# Design review: a minibinder for the 43kDa postsynaptic protein

The binder covers a largely helical surface of the 43kDa postsynaptic protein. A nonpolar patch occupies the middle, bordered by a proline-containing loop, glutamates along one helix and an arginine toward the end of another. Structures here are computed, and every outcome reflects a prediction about the interface rather than a measured affinity.

Target sequence, which may be one domain of the protein: MSAQSEGNYAEALQNYYEAMRLEIDPYDRSYILYNIGLIHTSNGEHTKALEYYFRALERNPFLPQAFNNMAVICHYVRLSPL

Starting binder, 70 residues: DLQKELVKAIENFAEAAEELVEEDEDSSLARRIIKWLNKQVKKFKKFGPSSKKAIKILKKMIKKLEEVLQ

A model of the two together, with the target as the first chain:
């Protein structure tokens, strides 16, 4: 993880986790899960990012941005393969 | 227009995943994608006819990925 982002990402994740504990609209939950995925993408944690995009789309499949970001993850995994 | 954007995004994902699996035979990621896609086909059925094209693309993607893994 890069040192410049580590504290901000941890705080943001904590805030999103707390929001998920609250009773919220299912579309709000999918938005929260999607944003957790974005944080993991920014951290280079591709497997974690993919899992959160999966969970977001399971709650609301009408998120084109999540599908596009999963395509990007596949691209990164393919190009750094060995 | 949201439906058109969604279909394009699914197509982008399908193309990227197919290329990944064709180049990497030991692909636990591909198996995970297939398992998830099967779940999504079931969920898309709940959205009625507006999701028919998305279901078709997802099923085609599943079949292609399974062929590569065999």
């Amino acid at each position: 993880m890069s040192a410049q982002s580590e504290g901000n990402y941890a705080e943001a994740l904590q805030n999103y986790y707390e929001a998920m504990r609250l009773e919220i609209d299912p579309y709000d939950r999918s938005y929260i899960l999607y944003n957790i995925g974005l944080i993991h993408t920014s951290n280079g944690e591709h497997t974690k990012a993919l899992e959160y995009y999966f969970r977001a789309l399971e709650r609301n499949p009408f998120l084109p941005q999540a599908f596009n970001n999963m395509a990007v993850i596949c691209h990164y995994v393919r190009l750094s393969p060995l | 227009d949201l439906q058109k954007e969604l279909v394009k995004a699914i197509e982008n994902f399908a193309e990227a995943a197919e290329e990944l699996v064709e180049e990497d035979e030991d692909s636990s990621l591909a198996r995970r994608i297939i398992k998830w896609l099967n779940k999504q086909v079931k969920k898309f059925k709940k959205f009625g006819p507006s999701s028919k094209k998305a279901i078709k693309i997802l099923k085609k993607m599943i079949k292609k990925l399974e062929e590569v893994l065999q």

The binder's first helix runs from target Pro64 past Phe67 and Ala71 to Arg78. Its second faces target Glu51, Phe54 and Glu58 and reaches the loop at Pro61 and Phe62. Each mutant is made from and compared with the reference, the best design so far. Mutations carry forward only when a mutant becomes the reference.

## 1. Phe13→Pro and Gln40→Met

With Phe13→Pro and Gln40→Met, predicted binding is greatly reduced. Binder Phe13 originally rests against target Phe67, Met70, Ala71 and Cys74, and binder Gln40 against target Glu58. The mutant cannot be placed reliably. Proline removes the aromatic ring and tends to break helices, a plausible cause, although the two mutations are not separated.

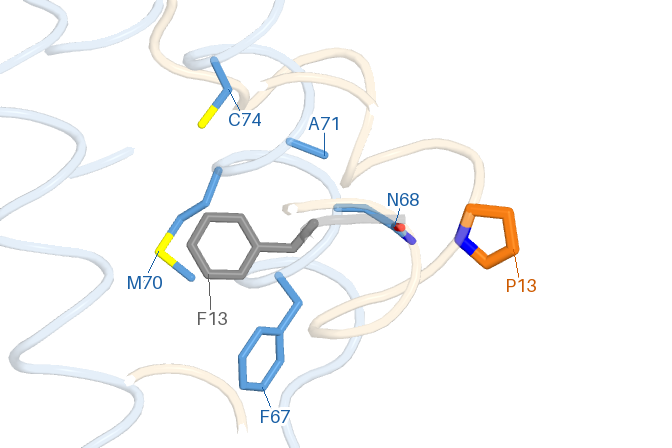
Phe13→Pro overlaid on the reference pose, with the old side chain gray, the new one orange, and target Phe67, Met70, Ala71 and Cys74 among the residues in blue. Each close-up shows one of several predicted models, with close polar atoms joined by dashes; the text follows the consensus of the predictions, so the two can differ.

## 2. Lys43→Asn

Lys43→Asn improves the modelled interface and becomes part of the reference. Asparagine keeps the hydrogen bond to the backbone of target Glu58 but gives up lysine's packing against that residue, which binder Lys39 now supplies. A shorter, less flexible side chain may make the same bond at a lower cost in lost motion.

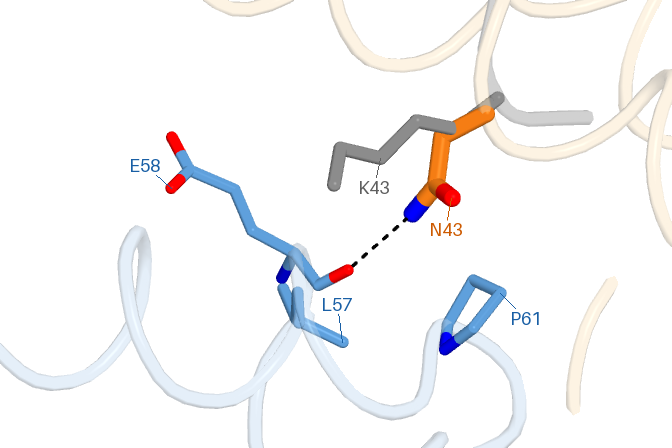
Lys43→Asn beside target Leu57, Glu58 and Pro61.

## 3. Glu5→Phe

Glu5→Phe leaves predicted binding essentially unchanged and is not kept. Either side chain lies against target Pro64. Aromatic rings often pair well with proline, but this one finds no additional partner.

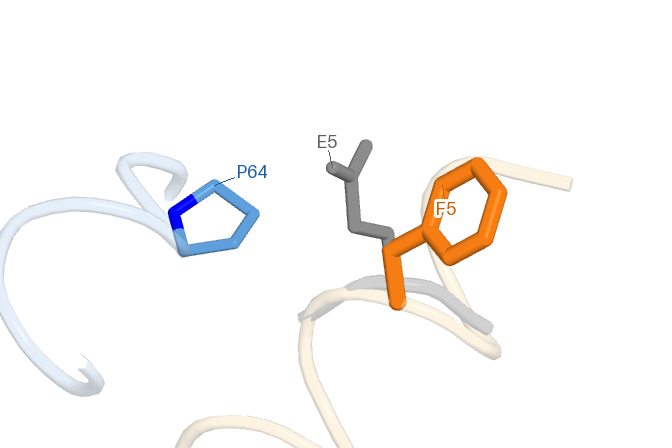
Glu5→Phe next to target Pro64.

## 4. Gln40→Glu

The Gln40→Glu mutant is predicted to bind about as well as the reference, so glutamine stays. The side chain's contact moves from target Glu58 to Leu57, perhaps because the new negative charge avoids a like charge.

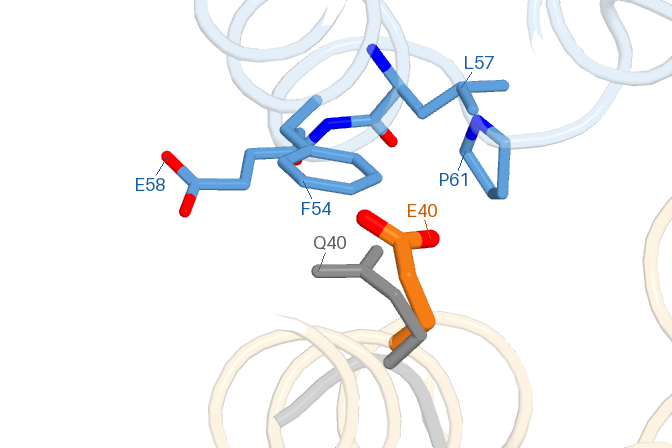
Gln40→Glu with target Phe54, Leu57, Glu58 and Pro61.

## 5. Phe13→Tyr and Ala16→Leu

Combining Phe13→Tyr with Ala16→Leu is expected to give a much weaker binder. In the reference, binder Phe13 occupies the nonpolar patch and Ala16 sits against target Ala71 and His75. No dependable pose emerges for the mutant. Burying tyrosine's hydroxyl or crowding the target helix with leucine could each be responsible.

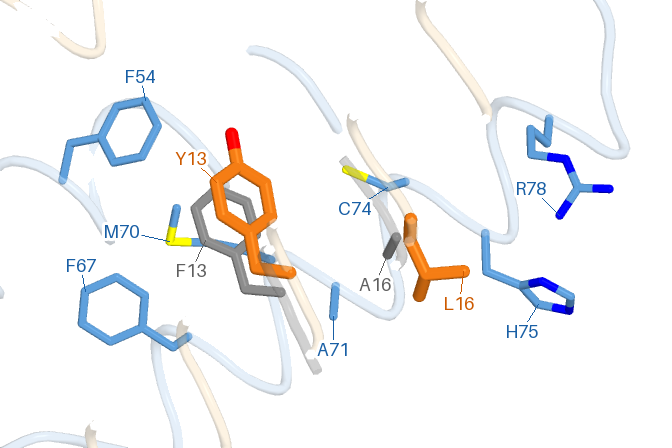
Phe13→Tyr and Ala16→Leu with target residues including Phe67, Met70, Ala71 and His75.

## 6. Arg32→His

After Arg32→His, the modelled interface is about as good as before, and arginine is retained. A salt bridge to target Glu51 gives way to contact between the histidine and target Phe54. The gain and loss may roughly cancel.

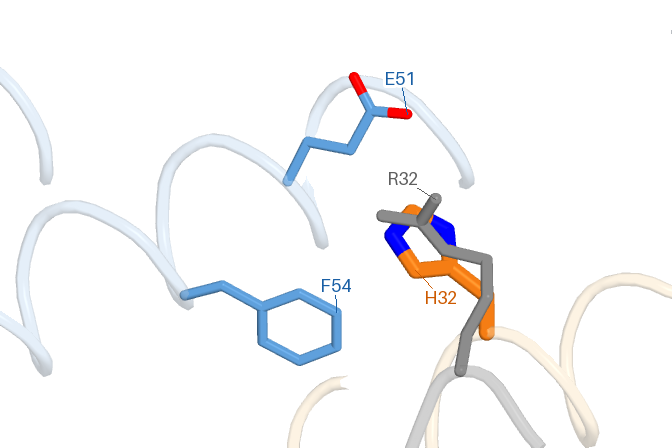
Arg32→His near target Glu51 and Phe54.

## 7. Phe13→Met and Phe44→Met

The modelled interface deteriorates sharply with Phe13→Met and Phe44→Met. Binder Met13 holds target Phe67 and Met70 but misses Ala71 and Cys74, while binder Met44 keeps target Pro61 and loses Phe62. Binder Trp36 also loses its hydrogen bond to the target Phe54 backbone, and binder Gln40 its contact with target Glu58. Flexible methionines seem to cover less surface than the rings, though each mutation's share is unknown.

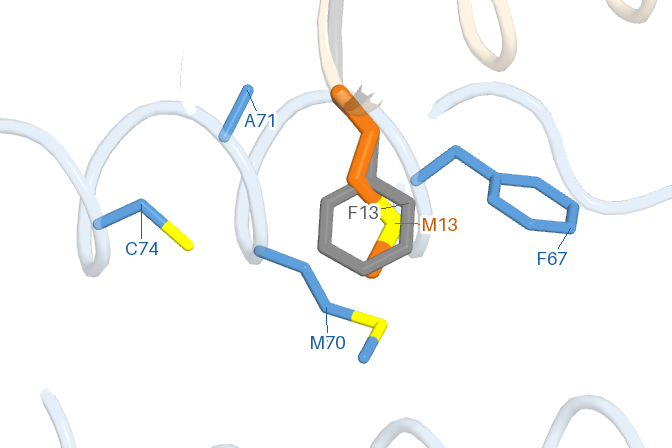
Phe13→Met with target Phe67, Met70, Ala71 and Cys74.

## 8. Glu19→Ile

Predicted binding holds level with Glu19→Ile, and the reference stands. Glutamate forms a salt bridge with target Arg78, whereas isoleucine simply leans against it. Arginine offers a hydrocarbon stem as well as a charge, which may explain why either serves.

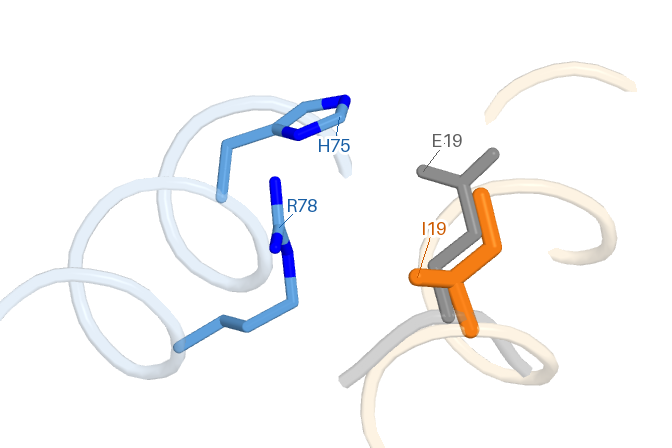
Glu19→Ile beside target His75 and Arg78.

## 9. Gln40→Asn and Phe44→Met

Together, Gln40→Asn and Phe44→Met make little difference to predicted binding, and neither is adopted. Binder Asn40 only grazes the target, while Met44 keeps target Pro61 and trades Phe62 for Phe67. Binder Trp36 shifts from target Leu57 and Phe67 toward Leu50 and Glu51, losing its backbone hydrogen bond. Tolerance of Met44 here suggests, without proving, that Met13 is the larger problem in mutant 7.

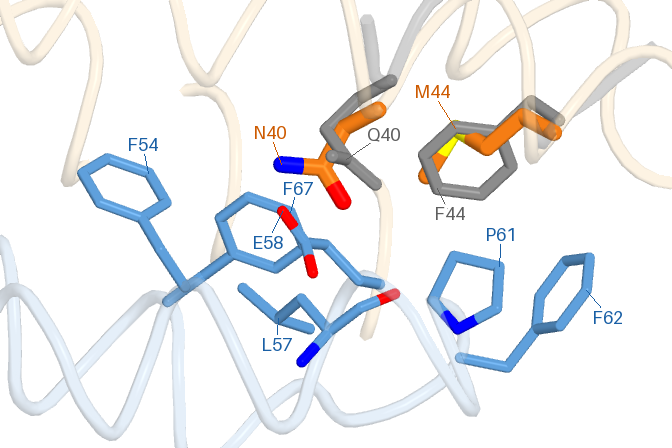
Gln40→Asn and Phe44→Met with target residues including Glu58, Pro61, Phe62 and Phe67.

## 10. Leu2→Trp and Gln40→Leu

The mutant carrying Leu2→Trp and Gln40→Leu is expected to bind much like the reference and is set aside. Binder position 2 moves from target Pro64 to Phe62, and binder Leu40 adds target Phe54, Leu57 and Phe67 to its Glu58 contact. Polar losses may offset this wider packing: binder Arg32 no longer bridges to target Glu51, nor does binder Trp36 bond to the target backbone.

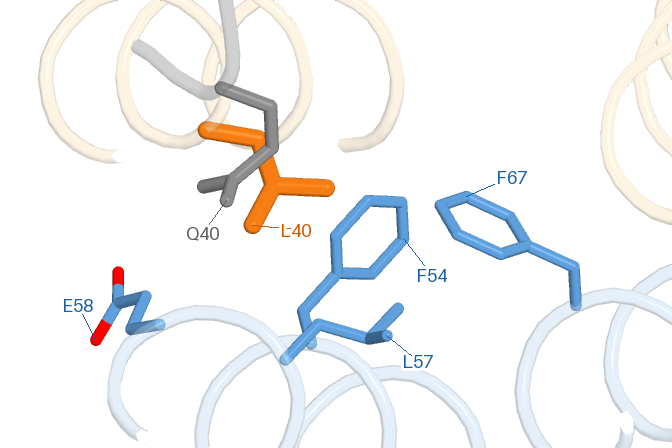
Gln40→Leu among target Phe54, Leu57, Glu58 and Phe67.

## 11. Phe44→Ala

Phe44→Ala reduces predicted binding. The binder's ring covers target Pro61 and Phe62, whereas alanine makes no lasting contact. Read alongside mutant 9, this suggests that the position needs enough nonpolar length to reach the loop, though not necessarily a ring.

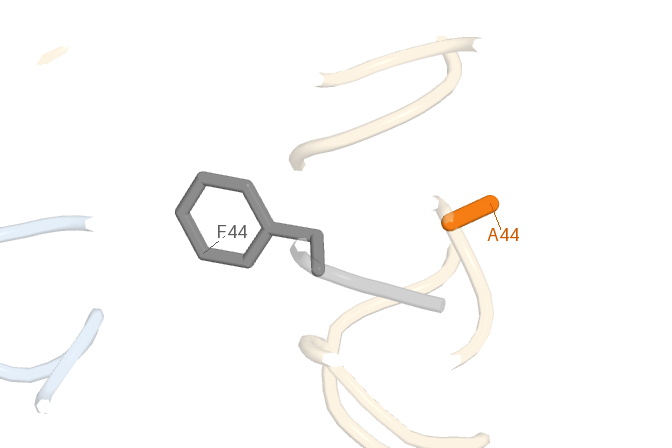
Phe44→Ala, with the old binder overlaid on the new pose and no target residue near enough to draw.

## 12. Ser27→Thr and Trp36→Arg

With Ser27→Thr and Trp36→Arg, the design is predicted to bind better and becomes the reference. Binder position 27 has no steady partner on the target before or after. Arg36 gives up tryptophan's contacts with target Leu57, Phe67 and Met70, but stays against Phe54 and forms a salt bridge with Glu58. Binder Phe13 now reaches target Phe54 too. Matching the acidic edge with a positive charge is a likely explanation, although neither mutation is tested alone.

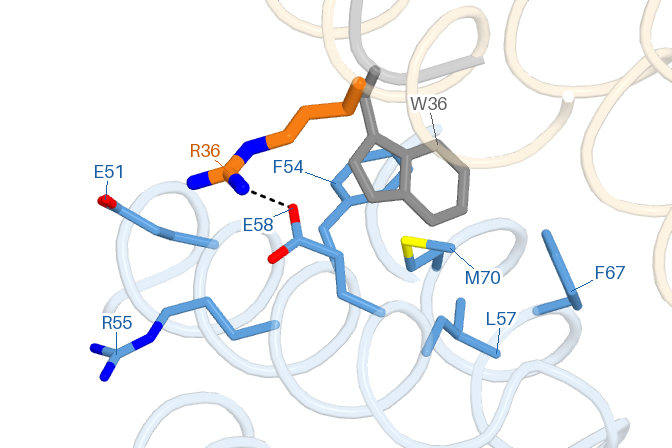
Trp36→Arg with target residues including Glu51, Phe54, Glu58 and Phe67.

## 13. Ala9→Val

Ala9→Val yields what is expected to be a weaker binder. Valine keeps target Pro64 and adds Phe67, but the hydrogen bond between binder Asn12 and target Asn68 disappears. The branched side chain may wedge apart helices that alanine allows to sit close.

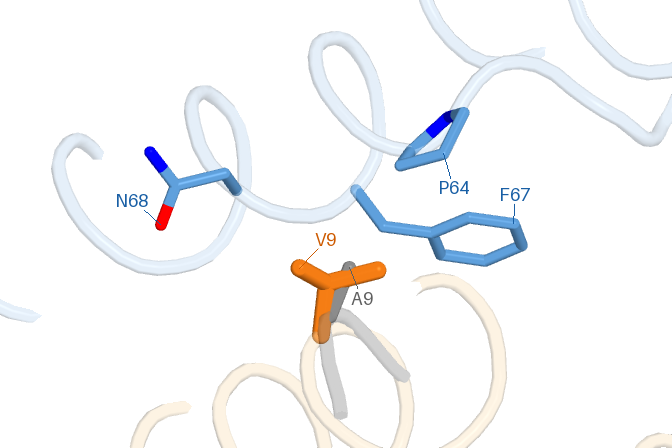
Ala9→Val facing target Pro64, Phe67 and Asn68.

## 14. Ala16→Glu

Predicted binding is about the same with Ala16→Glu, so alanine remains. Glutamate preserves the contacts with target Ala71 and His75, adding a hydrogen bond to His75 and a salt bridge to Arg78. The contacts alone do not explain the lack of benefit; stripping water from the charge may cost what the bonds return.

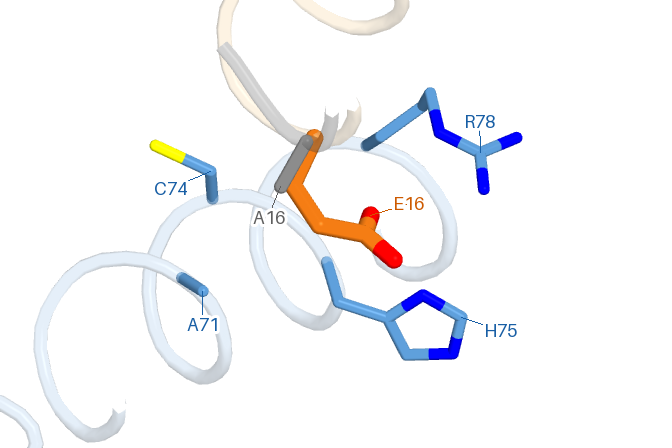
Ala16→Glu with target Ala71, Cys74, His75 and Arg78.

## 15. Leu6→Phe and Phe13→Arg

The Leu6→Phe and Phe13→Arg mutant is predicted to bind far worse. In the reference, binder Leu6 nestles among target Phe62, Pro64 and Phe67, and binder Phe13 spans the central patch. The mutant's placement is too uncertain to assign contacts. A charge in that nonpolar patch is probably costly, but extra bulk at position 6 could contribute.

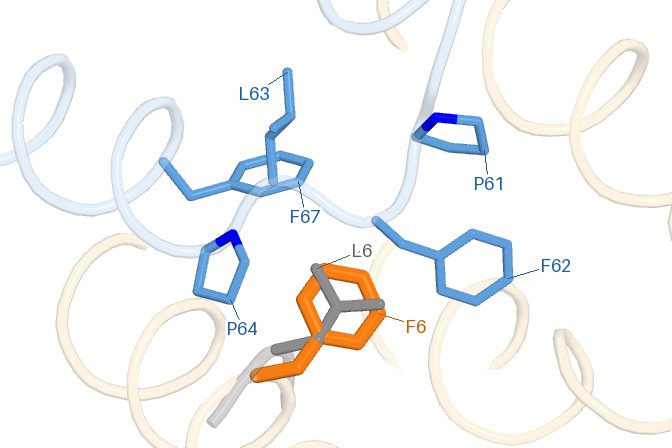
Leu6→Phe overlaid on the reference pose, near target Pro61 through Pro64 and Phe67.

## 16. Phe13→Leu

On its own, Phe13→Leu makes the modelled interface deteriorate. Leucine retains target Phe67, Met70 and Ala71 but falls short of Phe54 and Cys74, and binder Lys39 loses a salt bridge to target Glu58. Nonpolar character alone appears insufficient here, with the ring's reach and shape also mattering.

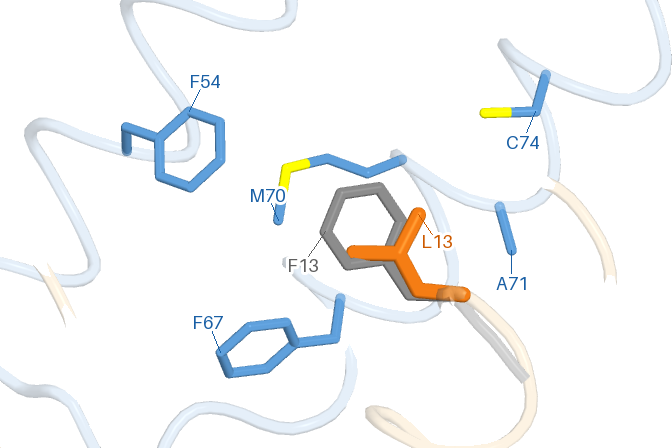
Phe13→Leu with target Phe54, Phe67, Met70, Ala71 and Cys74.

## 17. Ile10→Val and Arg36→Met

Predicted binding is reduced by the pair Ile10→Val and Arg36→Met. The smaller binder Val10 still meets target Phe67. Binder Met36 stays against target Phe54 but cannot form the salt bridge to Glu58. This fits a role for charge at position 36, although valine may share responsibility.

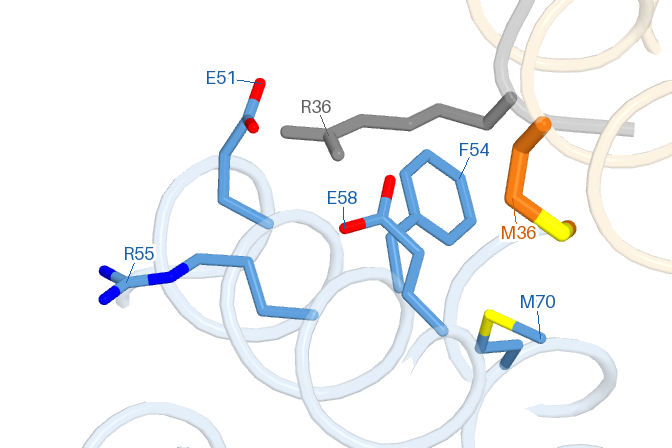
Arg36→Met near target residues including Glu51, Phe54 and Glu58.

## 18. Leu6→Tyr

The Leu6→Tyr mutant is predicted to bind worse. Tyrosine keeps leucine's partners and also reaches target Pro61, hydrogen bonding to its backbone. However, binder Leu2 loses target Pro64, and binder Phe44 loses target Phe62. The larger ring seems to gain its contacts by displacing its neighbours.

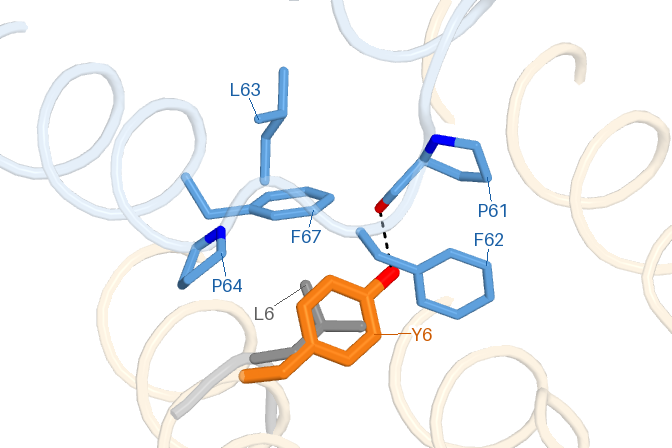
Leu6→Tyr beside target Pro61 through Pro64 and Phe67.

## 19. Leu37→Ser

Leu37→Ser improves predicted binding, and this mutant becomes the reference. Leucine rests against target Phe54, which serine only brushes. Elsewhere, binder Leu29 gains target Val77, binder Arg32 settles against target Glu51, and binder Phe44 exchanges target Phe62 for Phe67. Serine's own contacts do not explain the gain; removing bulk may let the second helix seat differently.

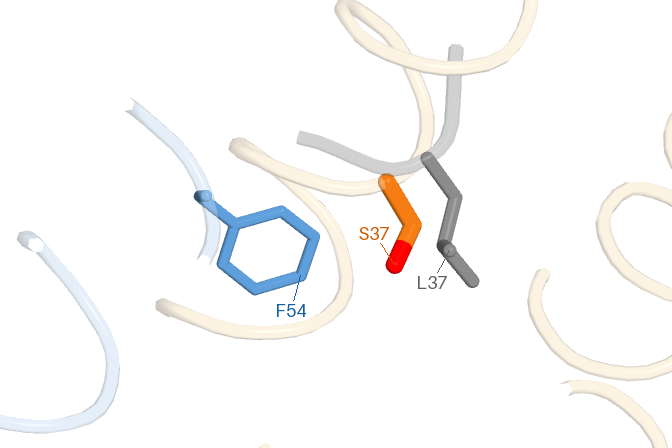
Leu37→Ser next to target Phe54.

## The resulting design

The best design carries Ser27→Thr, Trp36→Arg, Leu37→Ser and Lys43→Asn, all in the second helix. It is predicted to bind far better than the start, with a confidently modelled interface. Binder Arg36 now bridges target Glu51 and Glu58, and binder Asn43 bonds to the backbone of target Leu57 and Glu58.

Final binder: DLQKELVKAIENFAEAAEELVEEDEDTSLARRIIKRSNKQVKNFKKFGPSSKKAIKILKKMIKKLEEVLQ

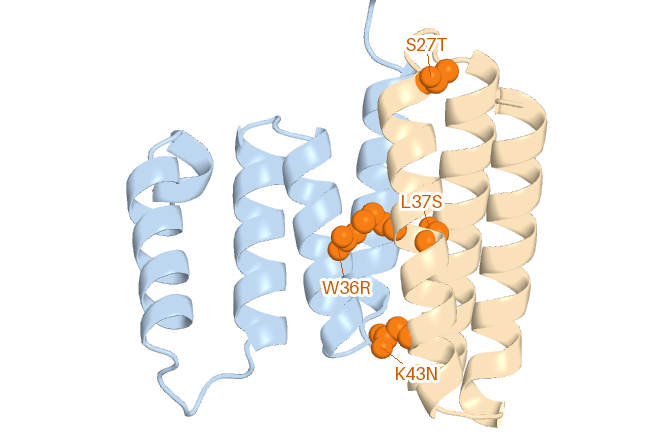
The final complex, with the target pale blue, the binder pale orange and side chains that differ from the start as orange spheres.

## What this target wants from a binder

The predictions favor phenylalanine at binder position 13, spanning the patch formed by target Phe54, Phe67, Met70, Ala71 and Cys74. Every mutant replacing it fares worse, although only leucine is tested alone. Near the target loop, they prefer leucine to tyrosine at binder position 6, alanine to valine at 9, and a sizeable nonpolar side chain at 44.

Along the acidic edge, they favor polar binder residues: asparagine at 43 for backbone hydrogen bonds, a small serine at 37 and, on evidence from paired mutations only, arginine at 36 for the glutamates. Binder positions 2, 5, 19, 32 and 40 accept certain substitutions without predicted gain, as does 16 with glutamate.

The changes to avoid are replacing the ring at 13, trimming 44 to alanine and adding bulk at 6 or 9, where new contacts in the models come at the expense of neighbouring ones.